A 64-residue minibinder on the helical face of a RepB family protein

The target was a RepB family protein from Bacilli, and the sequence used may be one domain of it: MSKNVKTIKELADELGTNKTRISRIINKNSIPTQKIKNKIVLEDNSVSLIRQYFKNETVSILRTELDKAHSHIEKLSNLLDQQQRLALQDKKLLEEYKAENDSLKALKIPAEGSQAEQAGNQPQAELEALKSEIKALNDKIKGQEQLNNQVSKKWYKFWK

The binder was a minibinder of 64 residues, which began as follows: SRAERLKRAILRSFLERIDYRVEAARLKAERRGGPGGERQLERAQRRIARDGRAELRQILRVFQ

Predicted starting complex, target first:
Amino acid sequence: MSKNVKTIKELADELGTNKTRISRIINKNSIPTQKIKNKIVLEDNSVSLIRQYFKNETVSILRTELDKAHSHIEKLSNLLDQQQRLALQDKKLLEEYKAENDSLKALKIPAEGSQAEQAGNQPQAELEALKSEIKALNDKIKGQEQLNNQVSKKWYKFWK
Amino acid sequence: SRAERLKRAILRSFLERIDYRVEAARLKAERRGGPGGERQLERAQRRIARDGRAELRQILRVFQ
């Protein structure tokens, strides 16, 4: 009699999970149970079904989480590649612009009496607005870096 | 994090590129001189601002 039955706890321990998850599998799939001495016990057929559902559910969950992790890694890898390409292109453009400026300065005769050319207020104001926006974004990212460090420190401290 | 430091480096370098372009435009306008130089500088500054806003939108797409 006892050699052909398991309790929910015994099966949960065997599968490395908790009784709540086993009970959910039983209820969701209408798996037959018996009650002996105020305990729910499982015959061999029910144990086999629960093992099968548990395996299938666990594999499905792990596949979903693996797919999510793979998708995140691919997105991060693409973003890093794009940022690295931007950094390389930026260095090339800086060198070109600097060389152009040096060439223009070398052609300049001593500038006594020369007046700097100035645009009207509108185009200069547009440039200053753009530069201010870029500086504000830089500051925002700096602030986000500090917040992320605080969150990481809280998680680390939580696990200790 | 490394990602935030890279993003900030890209933005600082972007600012530096804008400054170089504006300086080059001012030097070219100064050599031309007069009302023609002033008009040339205005056109250059508008182009730099327009190009800069388009580039900023592209950078922000990469930052997401």

Nothing described here was made or tested in a laboratory; the structures and the effects on binding are all computed predictions.

The site lay mainly on two helical stretches of the target. One ran from His72 to Lys105 and offered leucines, Ala87 and Tyr97 among charged residues such as Asp90 and Lys105. The other ran from Pro123 to Glu145 and offered Leu127, Leu130, Ile134, Leu137 and Ile141, again with charges between them. In the starting model, helix 1 of the binder touched both stretches. Its Leu11, Phe14, Leu15 and Ile18 met the second, while Arg17 paired with target Asp90 and Glu23 with target Lys105. Helix 2 of the binder lay mostly along the second stretch, where Ala49 met target Leu127 and Leu56 met target Ile134 and Leu137.

Trial 1 combined p.Phe14Leu in helix 1 with p.Ala49Val in helix 2. For this variant, the strength of binding was predicted to grow, and it became the incumbent. Leu14 still packed against target Ile134, as Phe14 had. Ala49 had touched only target Leu127, whereas Val49 also reached target Glu126. The larger nonpolar side chain at 49 may have helped, but the two mutations were not separated.

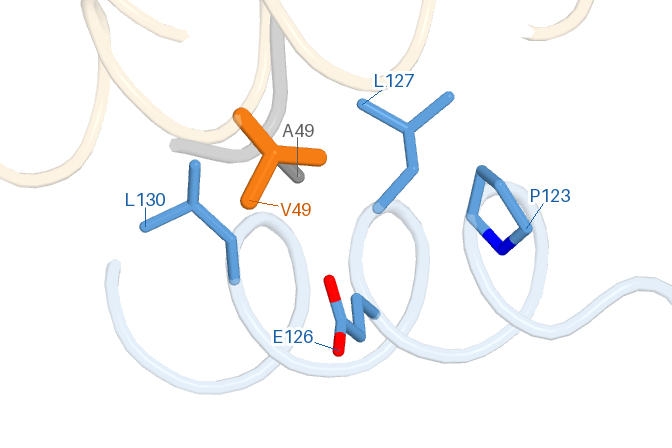
Close-up of p.Ala49Val, with the old side chain in gray, the new one in orange and target residues Pro123, Glu126, Leu127 and Leu130 in blue. Throughout, dashed lines are the polar contacts of just the one model drawn; only those that persist from model to model count as bonds in the text.

Trial 2 placed two phenylalanines, p.Ile18Phe in helix 1 and p.Gly52Phe in helix 2. What the pair did to predicted binding, relative to the incumbent, was essentially nothing, and it was not carried forward. Phe18 kept Ile18's contacts with target Leu130 and Lys131 and added Leu127. Phe52, like Gly52, only grazed target Leu130. The modelled binder also shifted: Arg2 and Leu6 gained target Ile73, while Ser13 lost its hydrogen bond to target Asp90. These gains and losses may have offset each other.

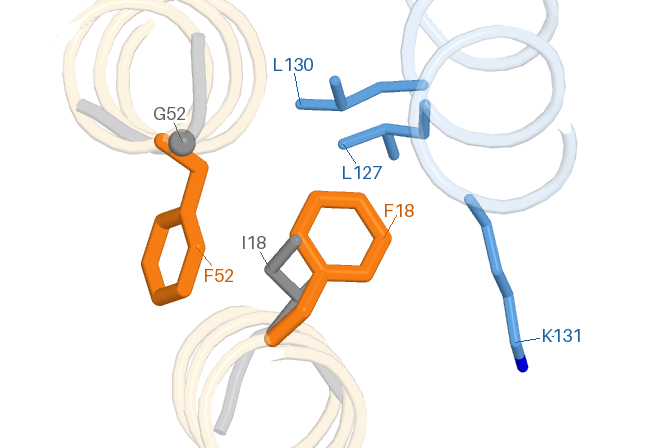
Close-up of p.Ile18Phe and p.Gly52Phe, with the old binder laid onto the new pose and target residues Leu127, Leu130 and Lys131 shown.

Trial 3 changed two positions late in helix 2, p.Gln58His and p.Arg61Met. Versus the incumbent, the variant was probably an equally good binder, by prediction, and the incumbent stayed. His58 rested on target Leu86 just as Gln58 had. Arg61 had made only faint contact with target Leu79 and Gln82, and Met61 made none that lasted. With so little contact at 61, there was probably little to lose.

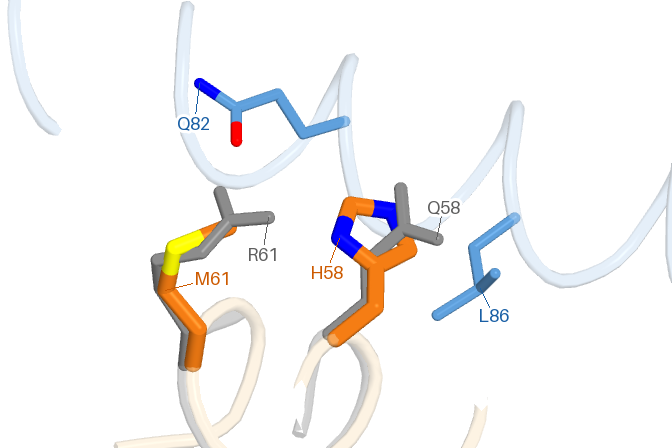
Close-up of p.Gln58His and p.Arg61Met beside target residues Gln82 and Leu86.

Trial 4 stayed in helix 2 with p.Leu56Tyr + p.Gln58Arg. For this variant, the predicted strength of binding persisted, and the incumbent was kept. Tyr56 held all three of Leu56's partners, target Glu133, Ile134 and Leu137, and Arg58 still packed on target Leu86. Tyrosine is large and largely nonpolar, which probably let it stand in for leucine.

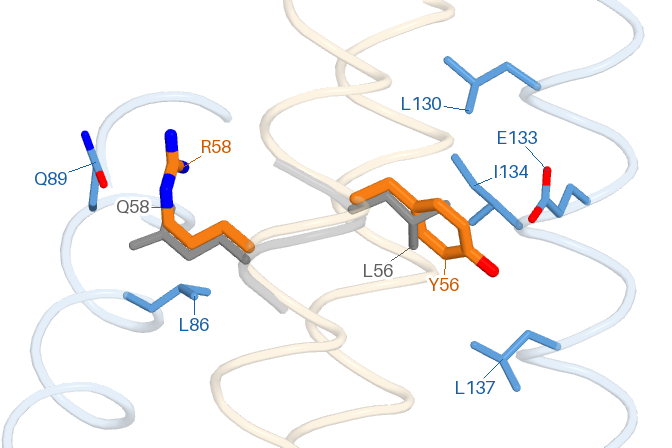
Close-up of p.Leu56Tyr and p.Gln58Arg, with target residues Leu86, Gln89, Leu130, Glu133, Ile134 and Leu137.

Trial 5 exchanged one positive side chain for another at two places, p.Arg17Lys in helix 1 and p.Arg46Lys in helix 2. The predicted effect on binding, relative to the incumbent, was essentially nil, and the incumbent remained. Lys17 kept the salt bridge with target Asp90 and the packing on target Leu93, Leu94 and Tyr97. Lys46 stayed on target Pro123. The conserved charge is the likely reason.

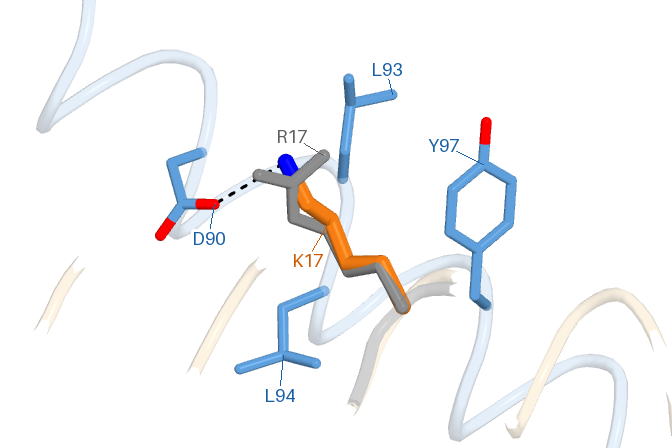
Close-up of p.Arg17Lys, with target residues Asp90, Leu93, Leu94 and Tyr97.

Trial 6 joined p.Ile10Met to p.Arg12Gln, both in helix 1. Versus the incumbent, this variant was probably the weaker binder, by prediction, and it was dropped. The contacts do not explain why. Ile10 had packed on target Ala87 alone, while Met10 met Leu86, Ala87 and Asp90. Gln12 brushed target Asn138 as faintly as Arg12 had. The trial could not say which mutation was at fault.

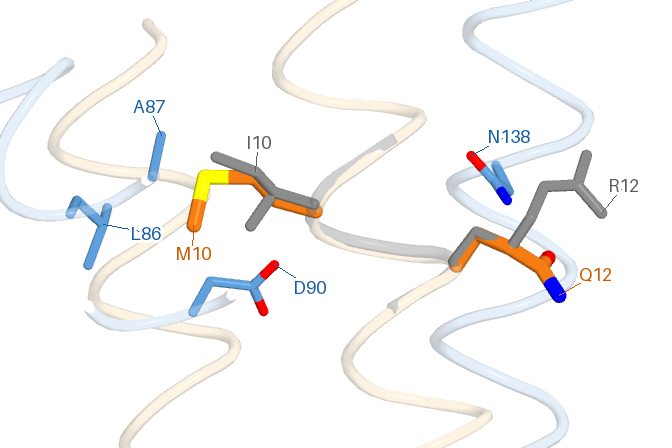
Close-up of p.Ile10Met and p.Arg12Gln, with target residues Leu86, Ala87, Asp90 and Asn138.

Trial 7 returned to position 12 with p.Arg12His and added p.Ile48Val in helix 2. For this variant, the strength of binding was predicted to persist, leaving the incumbent in place. His12 made the same faint contact with target Asn138. Val48 lay lightly against target Leu127 and Leu130, where Ile48 had grazed only Leu127. Both are nonpolar and of similar size, so a small effect was reasonable.

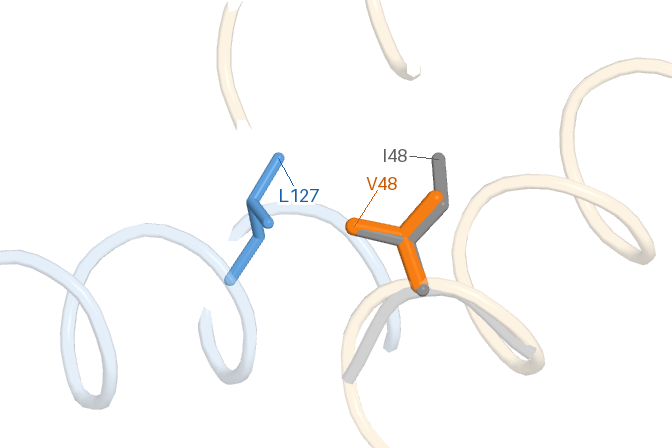
Close-up of p.Ile48Val beside target residue Leu127.

Trial 8 made p.Ile10Gln and p.Glu23Asp, both in helix 1. What the pair did to binding, relative to the incumbent, was to reduce it, according to the prediction, so it was not kept. Gln10 only skimmed target Ala87 and Asp90, where Ile10 had packed on Ala87. Asp23 lost Glu23's salt bridge with target Lys105. A polar side chain at 10 and a shorter acid at 23 could each have cost something, and the trial did not divide the blame.

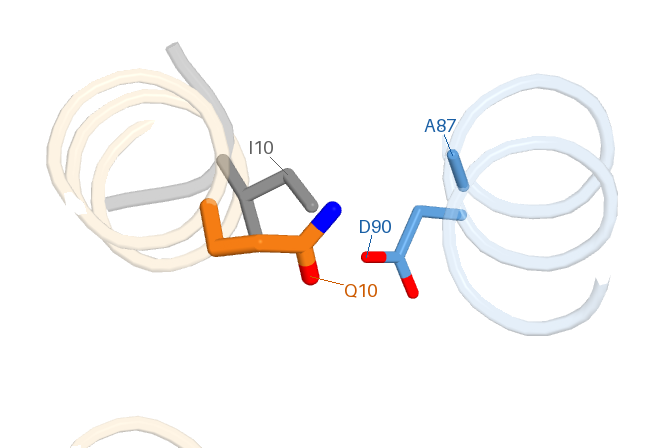
Close-up of p.Ile10Gln, with target residues Ala87 and Asp90.

Trial 9 set p.Ala24Phe in helix 1 beside p.Gly52Phe in helix 2. Versus the incumbent, this variant was probably the stronger binder, by prediction, and it became the new incumbent. Ala24 had barely met target Glu100, Asn101 and Leu104, while Phe24 packed on target Leu94 and Tyr97. Phe52 again only grazed target Leu130. The pose shifted much as in trial 2, bringing Arg2 and Leu6 onto target Ile73. Since p.Gly52Phe had brought no predicted gain alongside p.Ile18Phe, the large aromatic at 24 is the likelier source, though it was never tested alone.

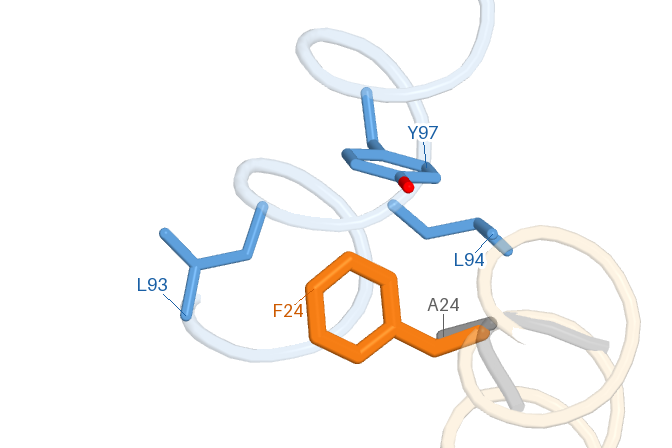
Close-up of p.Ala24Phe, with the old binder laid onto the new pose and target residues Leu93, Leu94 and Tyr97 shown.

Trial 10 tested p.Arg2Gln + p.Ile10Phe in helix 1. For this variant, the predicted strength of binding shrank, and the incumbent stood. In the shifted pose Ile10 had packed on target Leu76, Leu79 and Leu80; Phe10 sat instead by Leu86, Ala87 and Asp90. Gln2 lost Arg2's contact with target Ile73. The binder moved again, and Leu6 gave up target Ile73 and Leu76. Phenylalanine may have been too bulky at 10, but the change at 2 came with it.

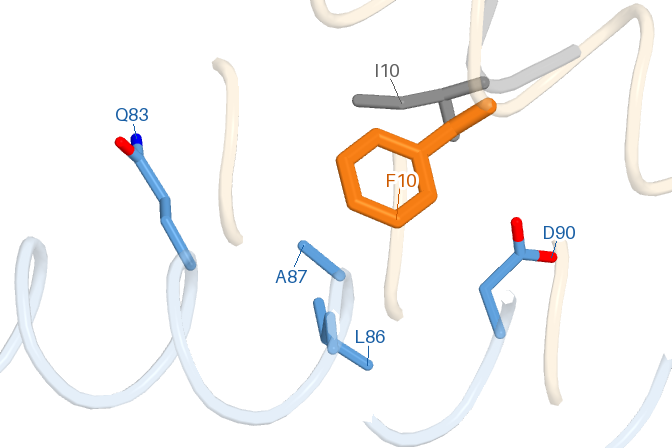
Close-up of p.Ile10Phe, with the old binder laid onto the new pose and target residues Gln83, Leu86, Ala87 and Asp90 shown.

Trial 11 altered neighbouring turns of helix 1, p.Phe24His and p.Lys28Arg. The predicted effect on binding, relative to the incumbent, was next to nothing, and neither mutation was adopted. His24 packed on target Leu93 and Tyr97, where Phe24 had used Leu94 and Tyr97. Arg28 stayed on Tyr97, as Lys28 had. Histidine is also aromatic, which may be why it served.

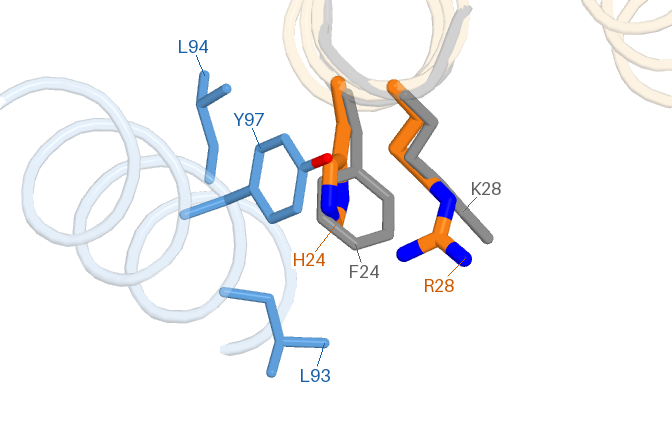
Close-up of p.Phe24His and p.Lys28Arg, with target residues Leu93, Leu94 and Tyr97.

Trial 12 made p.Lys7Ala and p.Ala9Met in helix 1. Versus the incumbent, the variant was probably an equally good binder, by prediction, and the incumbent was retained. Lys7 had packed on target Leu76 and Ile141, and Ala7 kept only a trace of the latter. Met9 rested on target Leu80, as Ala9 had. The larger nonpolar side chain at 9 may have made up for the trimming at 7.

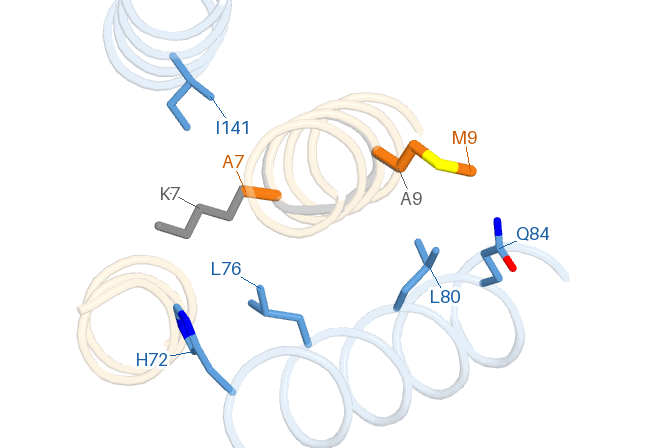
Close-up of p.Lys7Ala and p.Ala9Met, with target residues His72, Leu76, Leu80, Gln84 and Ile141.

Trial 13 took p.Lys28Met and p.Glu30Lys, near the end of helix 1. For this variant, the strength of binding was predicted to persist, and the incumbent did not change. Met28 still packed on target Tyr97. Glu30 had formed a salt bridge with target Lys105; Lys30, now positive itself, lost it and merely touched target Ala116. New contacts from helix 2, including Leu41 on target Gln118, may have compensated.

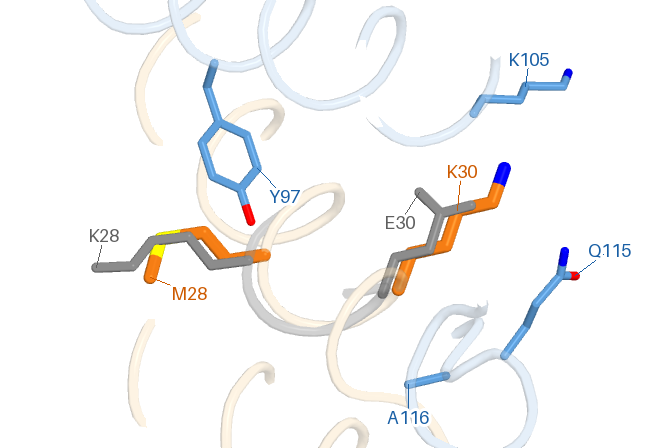
Close-up of p.Lys28Met and p.Glu30Lys, with target residues Tyr97, Lys105, Gln115 and Ala116.

Trial 14 reversed a charge with p.Arg17Asp in helix 1 and put a charge in place of a nonpolar side chain with p.Leu56Arg in helix 2. What this did to predicted binding, relative to the incumbent, was essentially nothing, and the incumbent stayed. Arg17 had paired with target Asp90 and hydrogen-bonded to target Gln83, whereas Asp17 set a like charge near Asp90. Arg56 only brushed target Ile134, on which Leu56 had packed. The contacts suggest a loss, and they do not explain its absence.

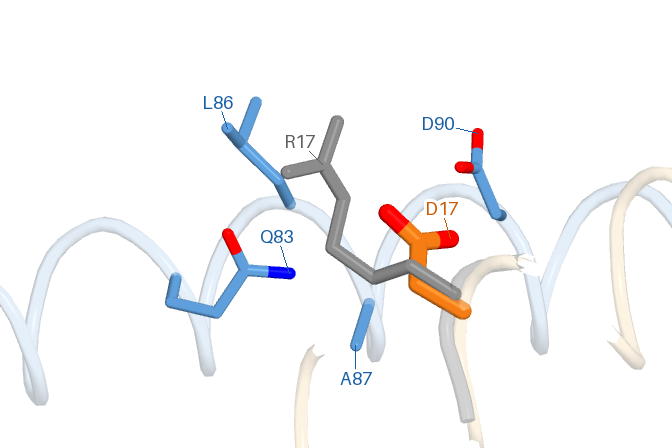
Close-up of p.Arg17Asp, with target residues Gln83, Leu86, Ala87 and Asp90.

Trial 15 coupled p.Arg21Gln in helix 1 with p.Val49Leu in helix 2. Versus the incumbent, the variant was probably just as good a binder, by prediction, and it was not taken up. Gln21 replaced Arg21's salt bridge with target Asp90 by a hydrogen bond to the same residue. Leu49 kept target Glu126 and Leu127 and added Leu130. Valine may already have filled most of the useful space at 49.

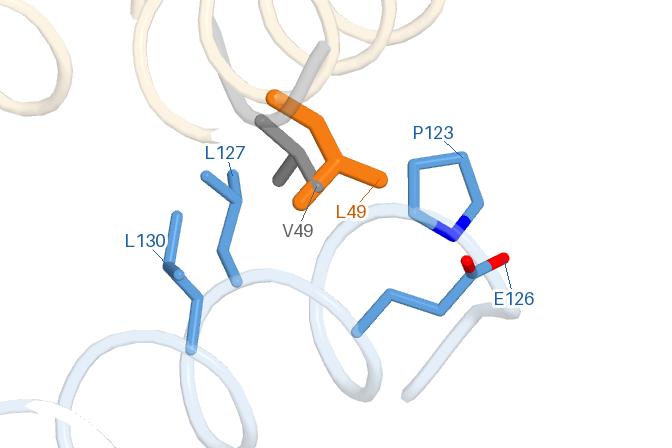
Close-up of p.Val49Leu, with target residues Pro123, Glu126, Leu127 and Leu130.

Trial 16 brought p.Arg8Gln and p.Tyr20Phe to helix 1. For this variant, the predicted strength of binding held steady, and the incumbent was kept. Gln8 stayed on target Asn138, Ile141 and Lys142 and exchanged a salt bridge with target Glu145 for a hydrogen bond, while Arg5 took up a salt bridge with Glu145. Phe20 kept target Ala87, Asp90 and Lys91 but lost Leu94. The ring common to both side chains probably did most of the work at 20.

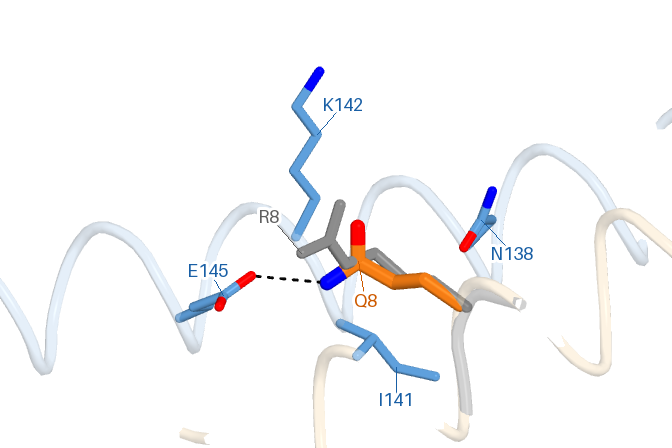
Close-up of p.Arg8Gln, with target residues Asn138, Ile141, Lys142 and Glu145.

Trial 17 combined p.Glu23Tyr in helix 1 with p.Glu55Gln in helix 2. The predicted effect on binding, relative to the incumbent, was negligible, and the incumbent remained. Tyr23 kept Glu23's packing on target Leu94 and added Lys98. Gln55 only grazed target Gln83, to which Glu55 had hydrogen-bonded. The wider contact at 23 may have balanced the loss at 55.

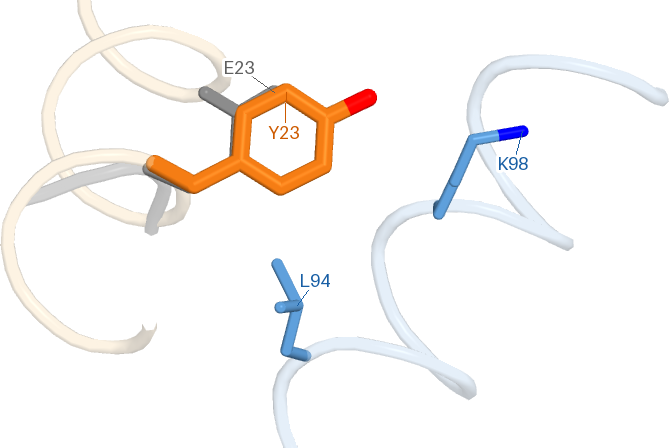
Close-up of p.Glu23Tyr, with target residues Leu94 and Lys98.

The best design overall was therefore the variant from trial 9, which carried p.Phe14Leu, p.Ala24Phe, p.Ala49Val and p.Gly52Phe and was predicted to bind far more strongly than the start: SRAERLKRAILRSLLERIDYRVEFARLKAERRGGPGGERQLERAQRRIVRDFRAELRQILRVFQ

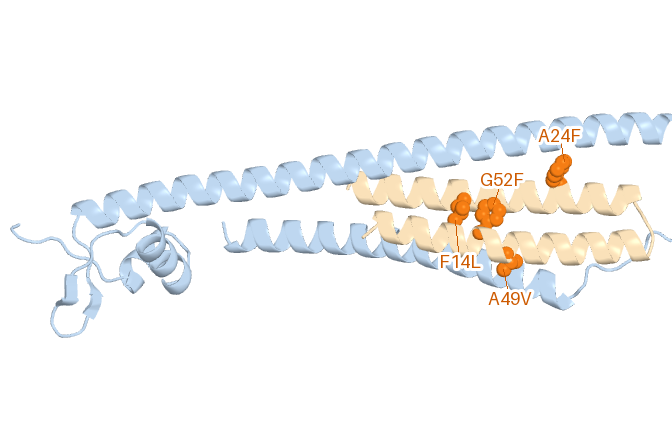
The whole final complex, with the target in pale blue, the binder in pale orange and the side chains that differ from the start as orange spheres.

What the predictions favor for this target is a nonpolar core along helix 1, supported by helix 2. Position 10 appears the most sensitive. Isoleucine there met target Leu76, Leu79 and Leu80 in the final model, and methionine, glutamine and phenylalanine all appeared in variants predicted to be weaker, though always with a second mutation. Position 24 suits an aromatic side chain against target Tyr97 and the leucines beside it, with histidine predicted to match phenylalanine. Position 49 suits a mid-sized nonpolar side chain, valine or leucine, against target Leu127. Leucine at 14, facing target Ile134, was part of a predicted gain, but its own share is unknown.

The charged rim seems more forgiving. Glutamine served at 8 and 21, and lysine at 17, without a predicted loss. Even aspartate at 17 was tolerated in its one pairing, although opposite charges facing target Asp90 and Glu145 remain the simpler choice. Position 20 accepted either tyrosine or phenylalanine. The predictions advise most clearly against disturbing Ile10, and they give reason for caution with aspartate at 23, which appeared only in a weaker variant. They also warn against judging a mutation by its contacts alone: methionine at 10 touched more of the target, yet its variant was predicted to bind less well.